The target is an HTH merR-type domain-containing protein.

Target sequence: MEYSIQKLAKLAGITTRTLRYYDGIGLLHPAYVNESGYRIYGEKEVDALQQILFFRDMGMELSKIKAITADVSFNRVNILREHLDVLKQRQQQIDLLIKNVTKTIEKEEGNRSMTDREKFEGLKKEMIQENEKRYGEEIRKAYGTEAVDKSNAKLMNLTMEEYEKMQMTGKEINCLLEEAVQKKENPWGELGQKIAGLHKEWLSYTWSHYTPEAHNGVAEMYVADERFTDYYDQNVKGCARFLRDAVQAMNQSKK

Starting binder: MDPDDVRIAAFGLEFVFDPRGRPRSPRELSELGRRILRDPFLMDLALRFASEAAAEELERRRR

Folding the sequences together gives this model.
Amino acid sequence: MEYSIQKLAKLAGITTRTLRYYDGIGLLHPAYVNESGYRIYGEKEVDALQQILFFRDMGMELSKIKAITADVSFNRVNILREHLDVLKQRQQQIDLLIKNVTKTIEKEEGNRSMTDREKFEGLKKEMIQENEKRYGEEIRKAYGTEAVDKSNAKLMNLTMEEYEKMQMTGKEINCLLEEAVQKKENPWGELGQKIAGLHKEWLSYTWSHYTPEAHNGVAEMYVADERFTDYYDQNVKGCARFLRDAVQAMNQSKK
Amino acid sequence: MDPDDVRIAAFGLEFVFDPRGRPRSPRELSELGRRILRDPFLMDLALRFASEAAAEELERRRR
């Protein structure tokens, strides 16, 4: 049972160029070259090729396959375990790339859309549905949701002009916070108190009735919850704490 | 669990404020709450409503 290069290539589902390449790199030699110059492959060469193709199908590099087929004592299971570890490492690298691409796409889509406005409008609809479903009149009284209902009404009536002013005020707050922290300003100083006043204005777009206690509660959450802290501190660390301290100073400065 | 705490259930979240008005991290009550907790803009919107409600309740308790 001997095969020409053409017959073996056809049987194995590969090209004659591939078989010549394997010969050239020392991976698989023919048994001999005949008088007409044709490469001839015997039964041993066919068995070796089947083993080479098995590892190729598992994603193994040719240099590794060459090393394995040169050592007849190799345990096939141990070889596959080592290769599995290589594949798992590649998977981790691909997962990191997917995460980075996903993050980049999210940033680009946010830059091209009115995402905060769309979230705002979507939230209004879901709030109404959830409040009617979960918090009937009796439950609202028991859990103190009356102020939330009043603020929902103010939220539903917010004009596009008011929304734009709210967004501008929010951006100004963040810019001034970063400046104040970088300059190591005191929260009770002139800039800190300006920031606290702007934050009061920003909250008043959705609040029906301002109180110092509600203002302190909002600002304290910025330090108490890492998600808020991470948002305010994304460019300059310490902004969330500075804002909380500035709000506290404003609401206790009367004494 | 302190019985004097103010608990506000809104937006699929539970907000808890102590008698001085200091908050704890909110807890999710529904899928809406879980979605809000993933987004700082939505969290801030929900927080301002809950803090206003908590402050009103604390003021009412003083009377």

All structures here are predicted, and every binding outcome is computed from their interfaces rather than measured.

## Round 1: L32F/R48Q

Binder L32, in helix 1, rests on target E126 and E130. R48, in helix 2, lies against target W202, L203, T206 and W207. In the L32F/R48Q variant, the predicted interaction is strengthened, and this becomes the parent sequence.

The pose shifts, and F32 meets target M127, E130 and N131. Q48 retains hydrogen bonds to target T206 and, through its backbone, W207. The ring may cover M127 better, or glutamine may suit this largely nonpolar site better than a charge.

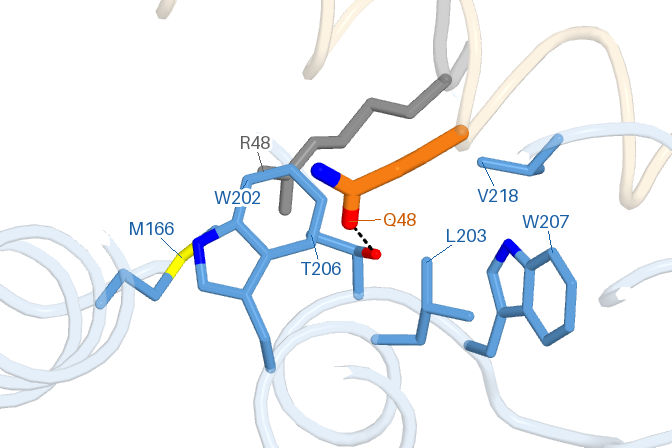
R48Q, old side chain in gray and new in orange, with target W202, L203, T206 and W207 in blue. Throughout, dashed lines are the polar contacts of just the one model drawn; the text goes by what most predictions agree on, which may be fewer bonds.

## Round 2: G12H/L47Y

Binder loop residue G12 grazes target N131, while L47 in helix 2 nestles among target V218, M221, Y222 and F228. Predicted affinity following G12H/L47Y turns out much lower.

No reliable pose emerges. Tyrosine may overfill the hydrophobic pocket, or the loop may need glycine's flexibility.

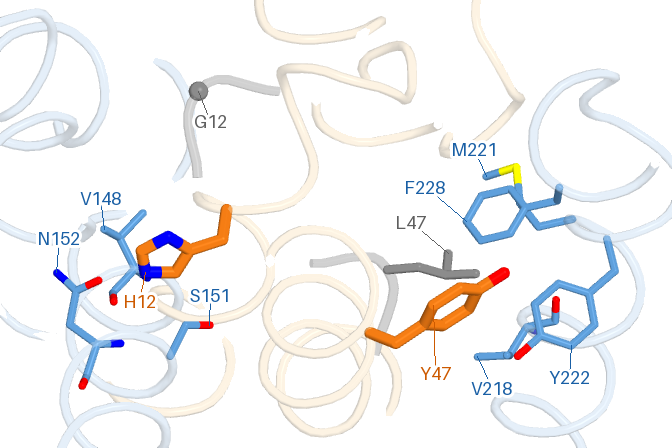
G12H/L47Y overlaid on the parent pose, with target S151, N152, V218, M221 and F228.

## Round 3: L47Q/F49Y

Helix 2 changes at pocket residue L47 and at F49, which contacts target K154, L155 and T206. The outcome for modelled binding is a steep decline.

The binder cannot be placed with confidence. Both substitutions add polar groups, and burying glutamine among hydrophobic side chains is plausibly costly.

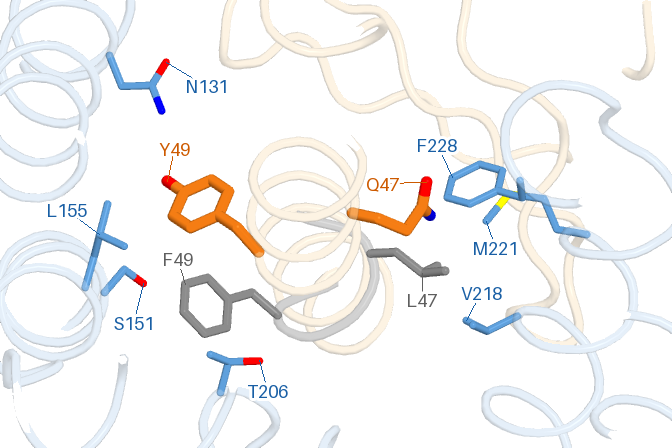
L47Q/F49Y near target L155, T206, V218, M221 and F228.

## Round 4: R7Q/S30V

Binder R7, in strand 1, brushes target Y143, and loop residue S30 sits against target Y135. Here R7Q/S30V sharply lowers predicted binding.

The pose is uncertain, and the modest original contacts do not explain so large a loss.

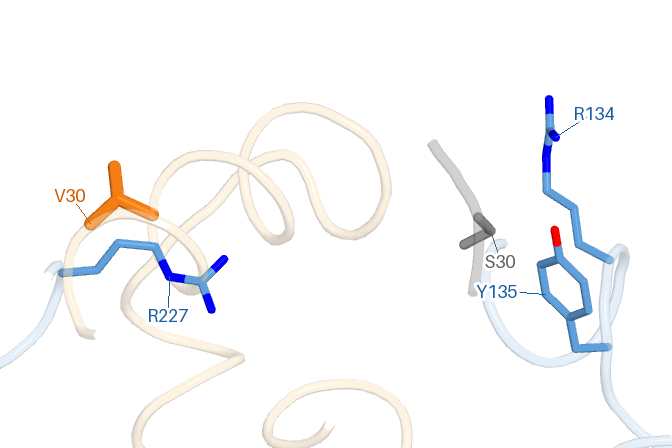
S30V superimposed on the parent pose, beside target R134, Y135 and R227.

## Round 5: D44N/L47E

Binder D44, in helix 2, touches target W202 and F228 and hydrogen-bonds to Y222 and Y232. Binder L47 fills the adjoining pocket. In the D44N/L47E variant, the computed interaction is weakened.

The binder shifts. N44 meets target M166, W202 and T206 without the tyrosine hydrogen bonds, and E47 hardly reaches target V218 and M221. Either the lost bonds or a charge facing a nonpolar pocket could be responsible.

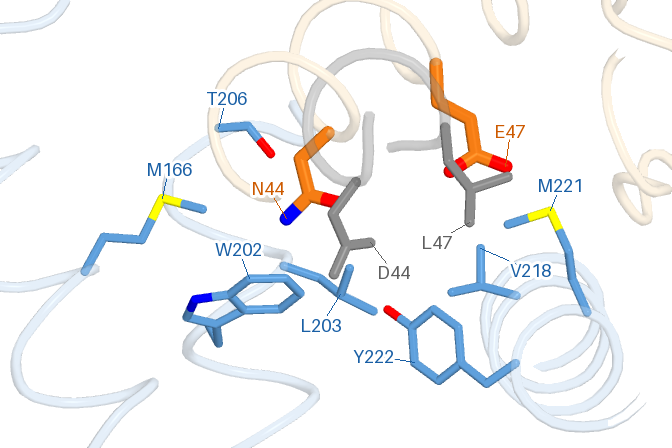
D44N/L47E with target M166, W202, V218, M221 and Y222.

## Round 6: M43S/Q48Y

In binder helix 2, M43 lies on target R227 and F228, while Q48 contacts target W202, L203, T206 and W207. Expected affinity following M43S/Q48Y turns out lower.

S43 hydrogen-bonds to target Y231 but leaves R227. Y48 trades the bond to target T206 for one to Y222. The new bonds apparently fail to repay what is lost.

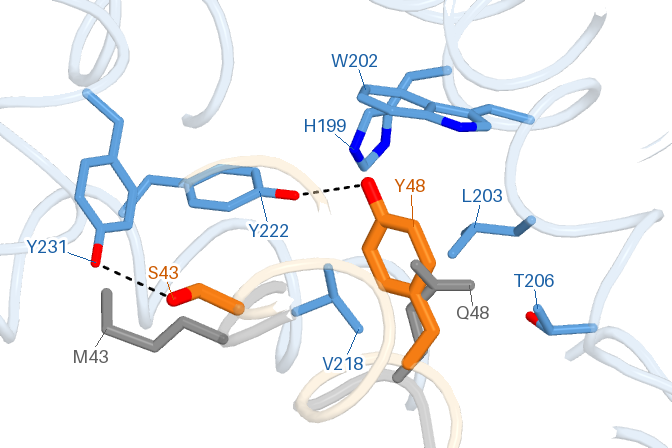
M43S/Q48Y with target W202, T206, Y222 and Y231.

## Round 7: S51D

Aspartate replaces binder S51, a helix 2 residue in slight contact with target W207, A214 and V218. The predicted outcome is a large decline in binding.

D51 presses against target W207. A larger, charged group probably sheds water here without finding a compensating partner.

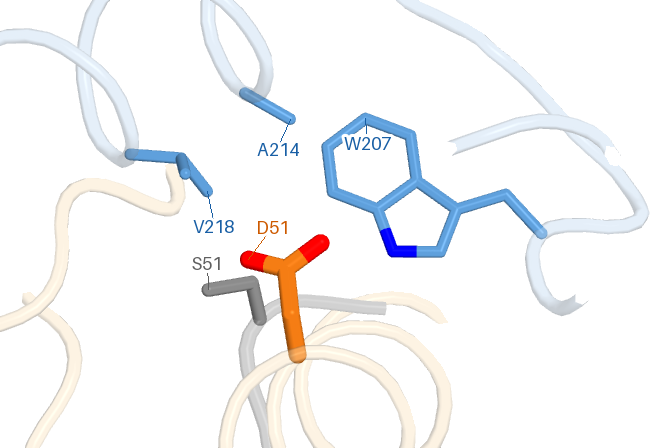
S51D beside target W207, A214 and V218.

## Round 8: I8N/E14R

Binder I8, in strand 1, skims target Y143. E14, in strand 2, leans on that tyrosine and hydrogen-bonds to it. Here I8N/E14R greatly lowers computed binding.

The complex has no dependable pose. Reversing the charge may break the hydrogen bond, or asparagine may destabilize the strand.

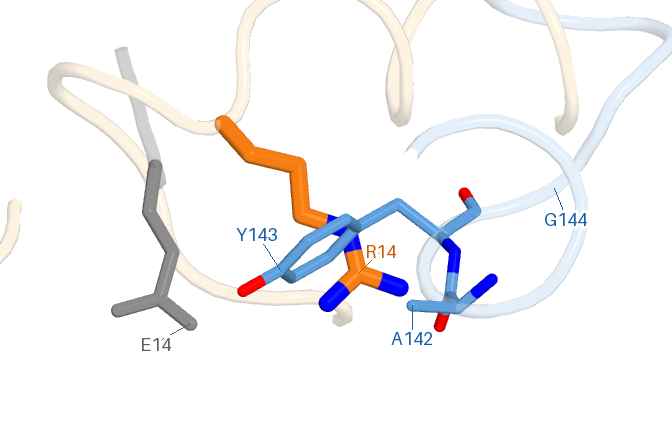
E14R placed on the parent pose, near target A142, Y143 and G144.

## Round 9: F49I

Binder F49 extends from helix 2 to target K154, L155 and T206. In the F49I variant, the modelled interaction is strengthened, and the substitution joins the parent sequence.

I49 keeps target K154 and T206 and exchanges L155 for S151. A compact aliphatic group seems to fit this surface better than a ring.

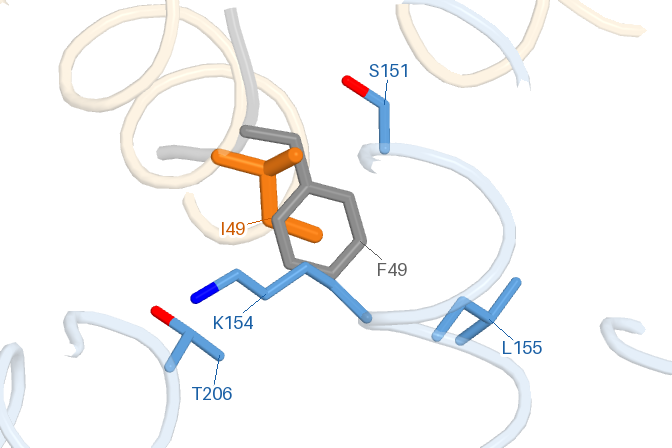
F49I among target S151, K154, L155 and T206.

## Round 10: P23K/F41L

Binder loop residue P23 touches target G217 and M221. F41, in helix 2, covers target Y163, M166 and Q167. Predicted affinity following P23K/F41L turns out far lower.

K23 retains target M221, while L41 leaves its patch and merely grazes target Y231. Lost aromatic packing and a looser loop are both plausible causes.

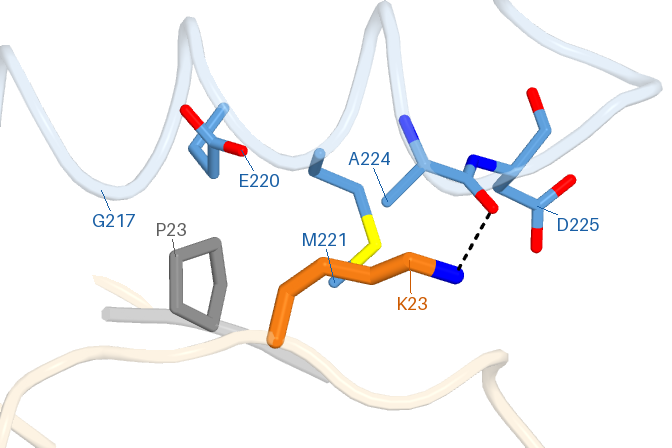
P23K near target G217, E220, M221 and D225.

## Round 11: A9S

Serine replaces binder A9, which rests on target Y143 from strand 1. The outcome for computed binding is a decline.

S9 only brushes target V148, and binder R7's packing and E14's hydrogen bond with Y143 both disappear. The added hydroxyl probably unsettles the strands around this tyrosine.

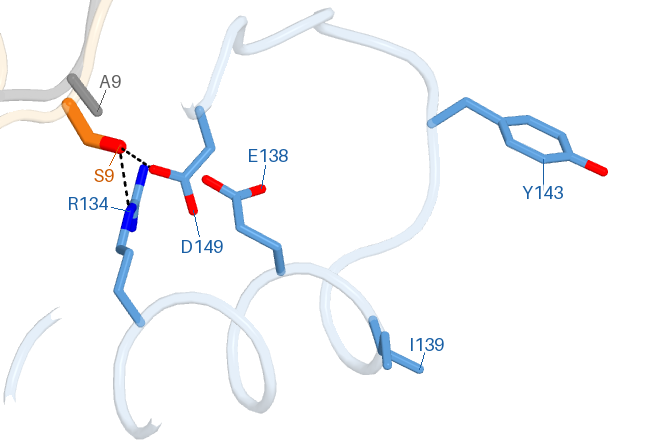
A9S with target I139, Y143 and D149.

## Round 12: F11L/P26Q

In the binder's loops, F11 contacts target M127 and L155, while P26 touches target M221 and makes a backbone hydrogen bond to R227. Here F11L/P26Q lowers expected binding substantially.

No trustworthy placement results. Leucine may lack the ring's reach, and glutamine removes proline's backbone constraint, but their effects cannot be separated.

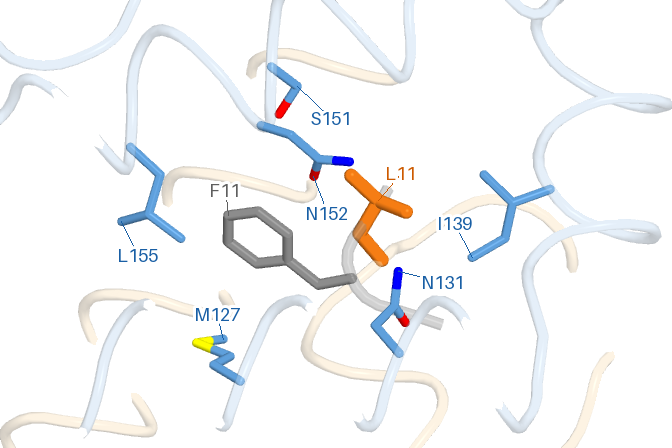
F11L near target M127, N131, S151 and L155.

## Round 13: M43R/S51A

Binder M43 lies against target R227 and F228, and S51 lightly touches target W207, A214 and V218. In the M43R/S51A variant, the predicted interaction is strengthened, and both substitutions enter the parent sequence.

R43 preserves methionine's packing and adds a hydrogen bond to the backbone of target R227. A51 keeps serine's light contacts. The gain could reflect the new bond, alanine's nonpolar, helix-favoring character, or both.

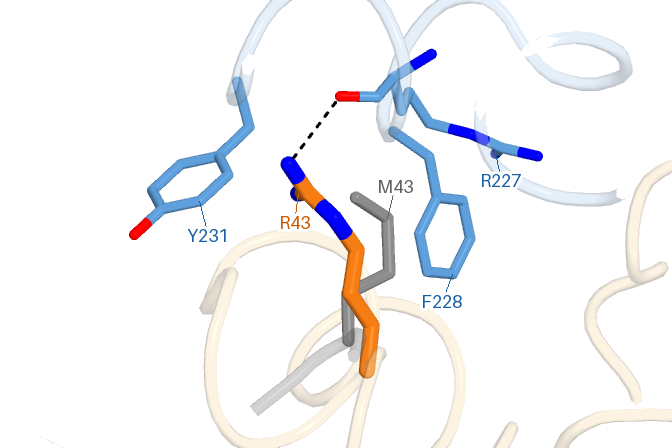
M43R beside target R227, F228 and Y231.

## Round 14: F32L/Q48R

These substitutions restore starting residues at binder F32, which touches target M127 and N131, and Q48, which occupies the site around target W202 and T206. Modelled affinity following F32L/Q48R turns out lower.

L32 makes no stable contact. R48 engages the target more extensively than glutamine, but binder D44 loses its packing on target Y222 and F228. Arginine may disturb its neighbor, or the missing ring may matter more. As in round 1, the evidence concerns the pair.

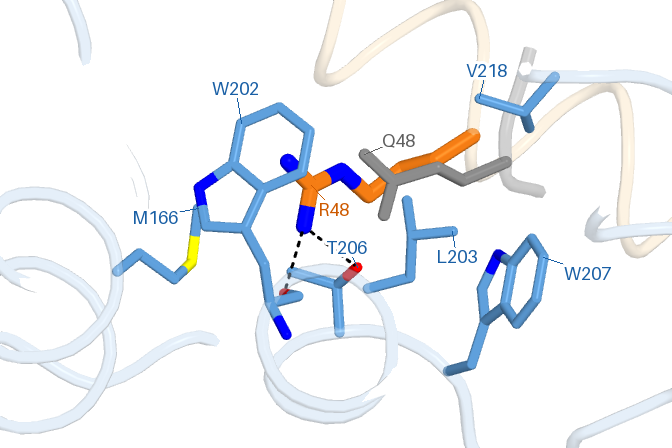
Q48R with target W202, L203, T206 and W207.

## Round 15: F32H/D44T

The binder changes at F32, against target M127 and N131, and at D44, which touches target W202 and F228 and hydrogen-bonds to Y222. The predicted outcome is a severe decline in binding.

H32 contacts only target E130, and T44 only target W202. Histidine may be too polar for the methionine surface, and threonine may be poorly shaped to reach the tyrosine.

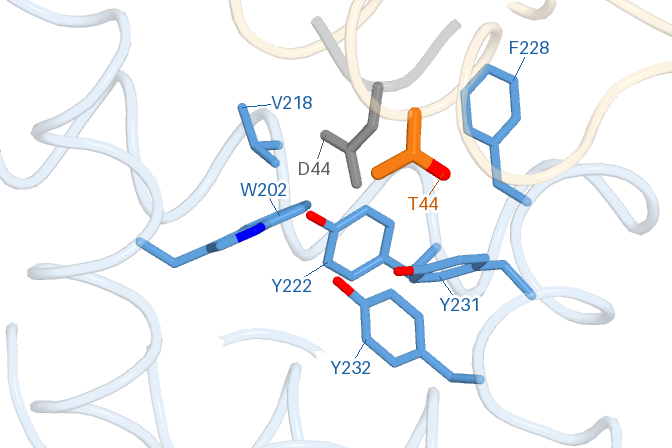
D44T among target W202, Y222, F228 and Y232.

## Round 16: L47I

Binder L47 sits among target V218, M221, Y222 and F228. Here L47I greatly lowers predicted binding, so the parent sequence stands.

I47 loses target Y222 while keeping the other pocket contacts, and binder F11, L29 and F32 lose contacts elsewhere. Isoleucine is similarly hydrophobic but branches nearer the backbone, suggesting that this pocket selects for shape too.

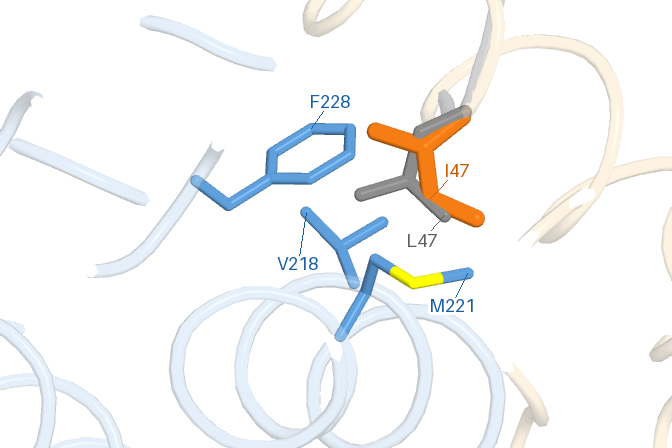
L47I, with the parent binder overlaid on the variant pose, beside target V218, M221 and F228.

## The resulting design

The best design carries L32F/M43R/R48Q/F49I/S51A. Its interface is confidently modelled, and its predicted binding is far better than that of the starting binder.

Final sequence: MDPDDVRIAAFGLEFVFDPRGRPRSPRELSEFGRRILRDPFLRDLALQIAAEAAAEELERRRR

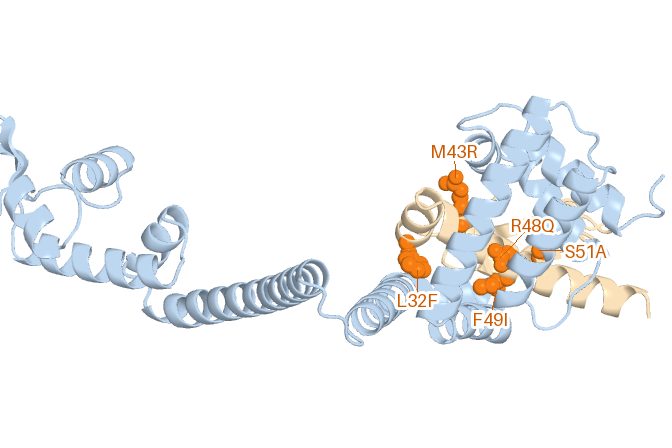
The final complex, with the target pale blue, the binder pale orange and substituted side chains as orange spheres.

The predictions favor a binder anchored by helix 2. Leucine at 47 fills the pocket of target V218, M221, Y222 and F228, and every variant replacing it fares worse. Isoleucine is preferred to phenylalanine at binder position 49, and position 51 suits a small, uncharged residue. In strand 1, alanine at 9 is favored against target Y143.

With less certainty, since the evidence comes from paired substitutions, they favor binder F32 against target M127, F41 against target Y163 and M166, and hydrogen bonds from binder R43, D44 and Q48 to the target's R227 backbone, Y222 and T206, respectively. Keeping binder F11, E14, P23 and P26 also looks prudent.

The predictions argue against polar, aromatic or beta-branched side chains at binder position 47, aspartate at 51 and serine at 9.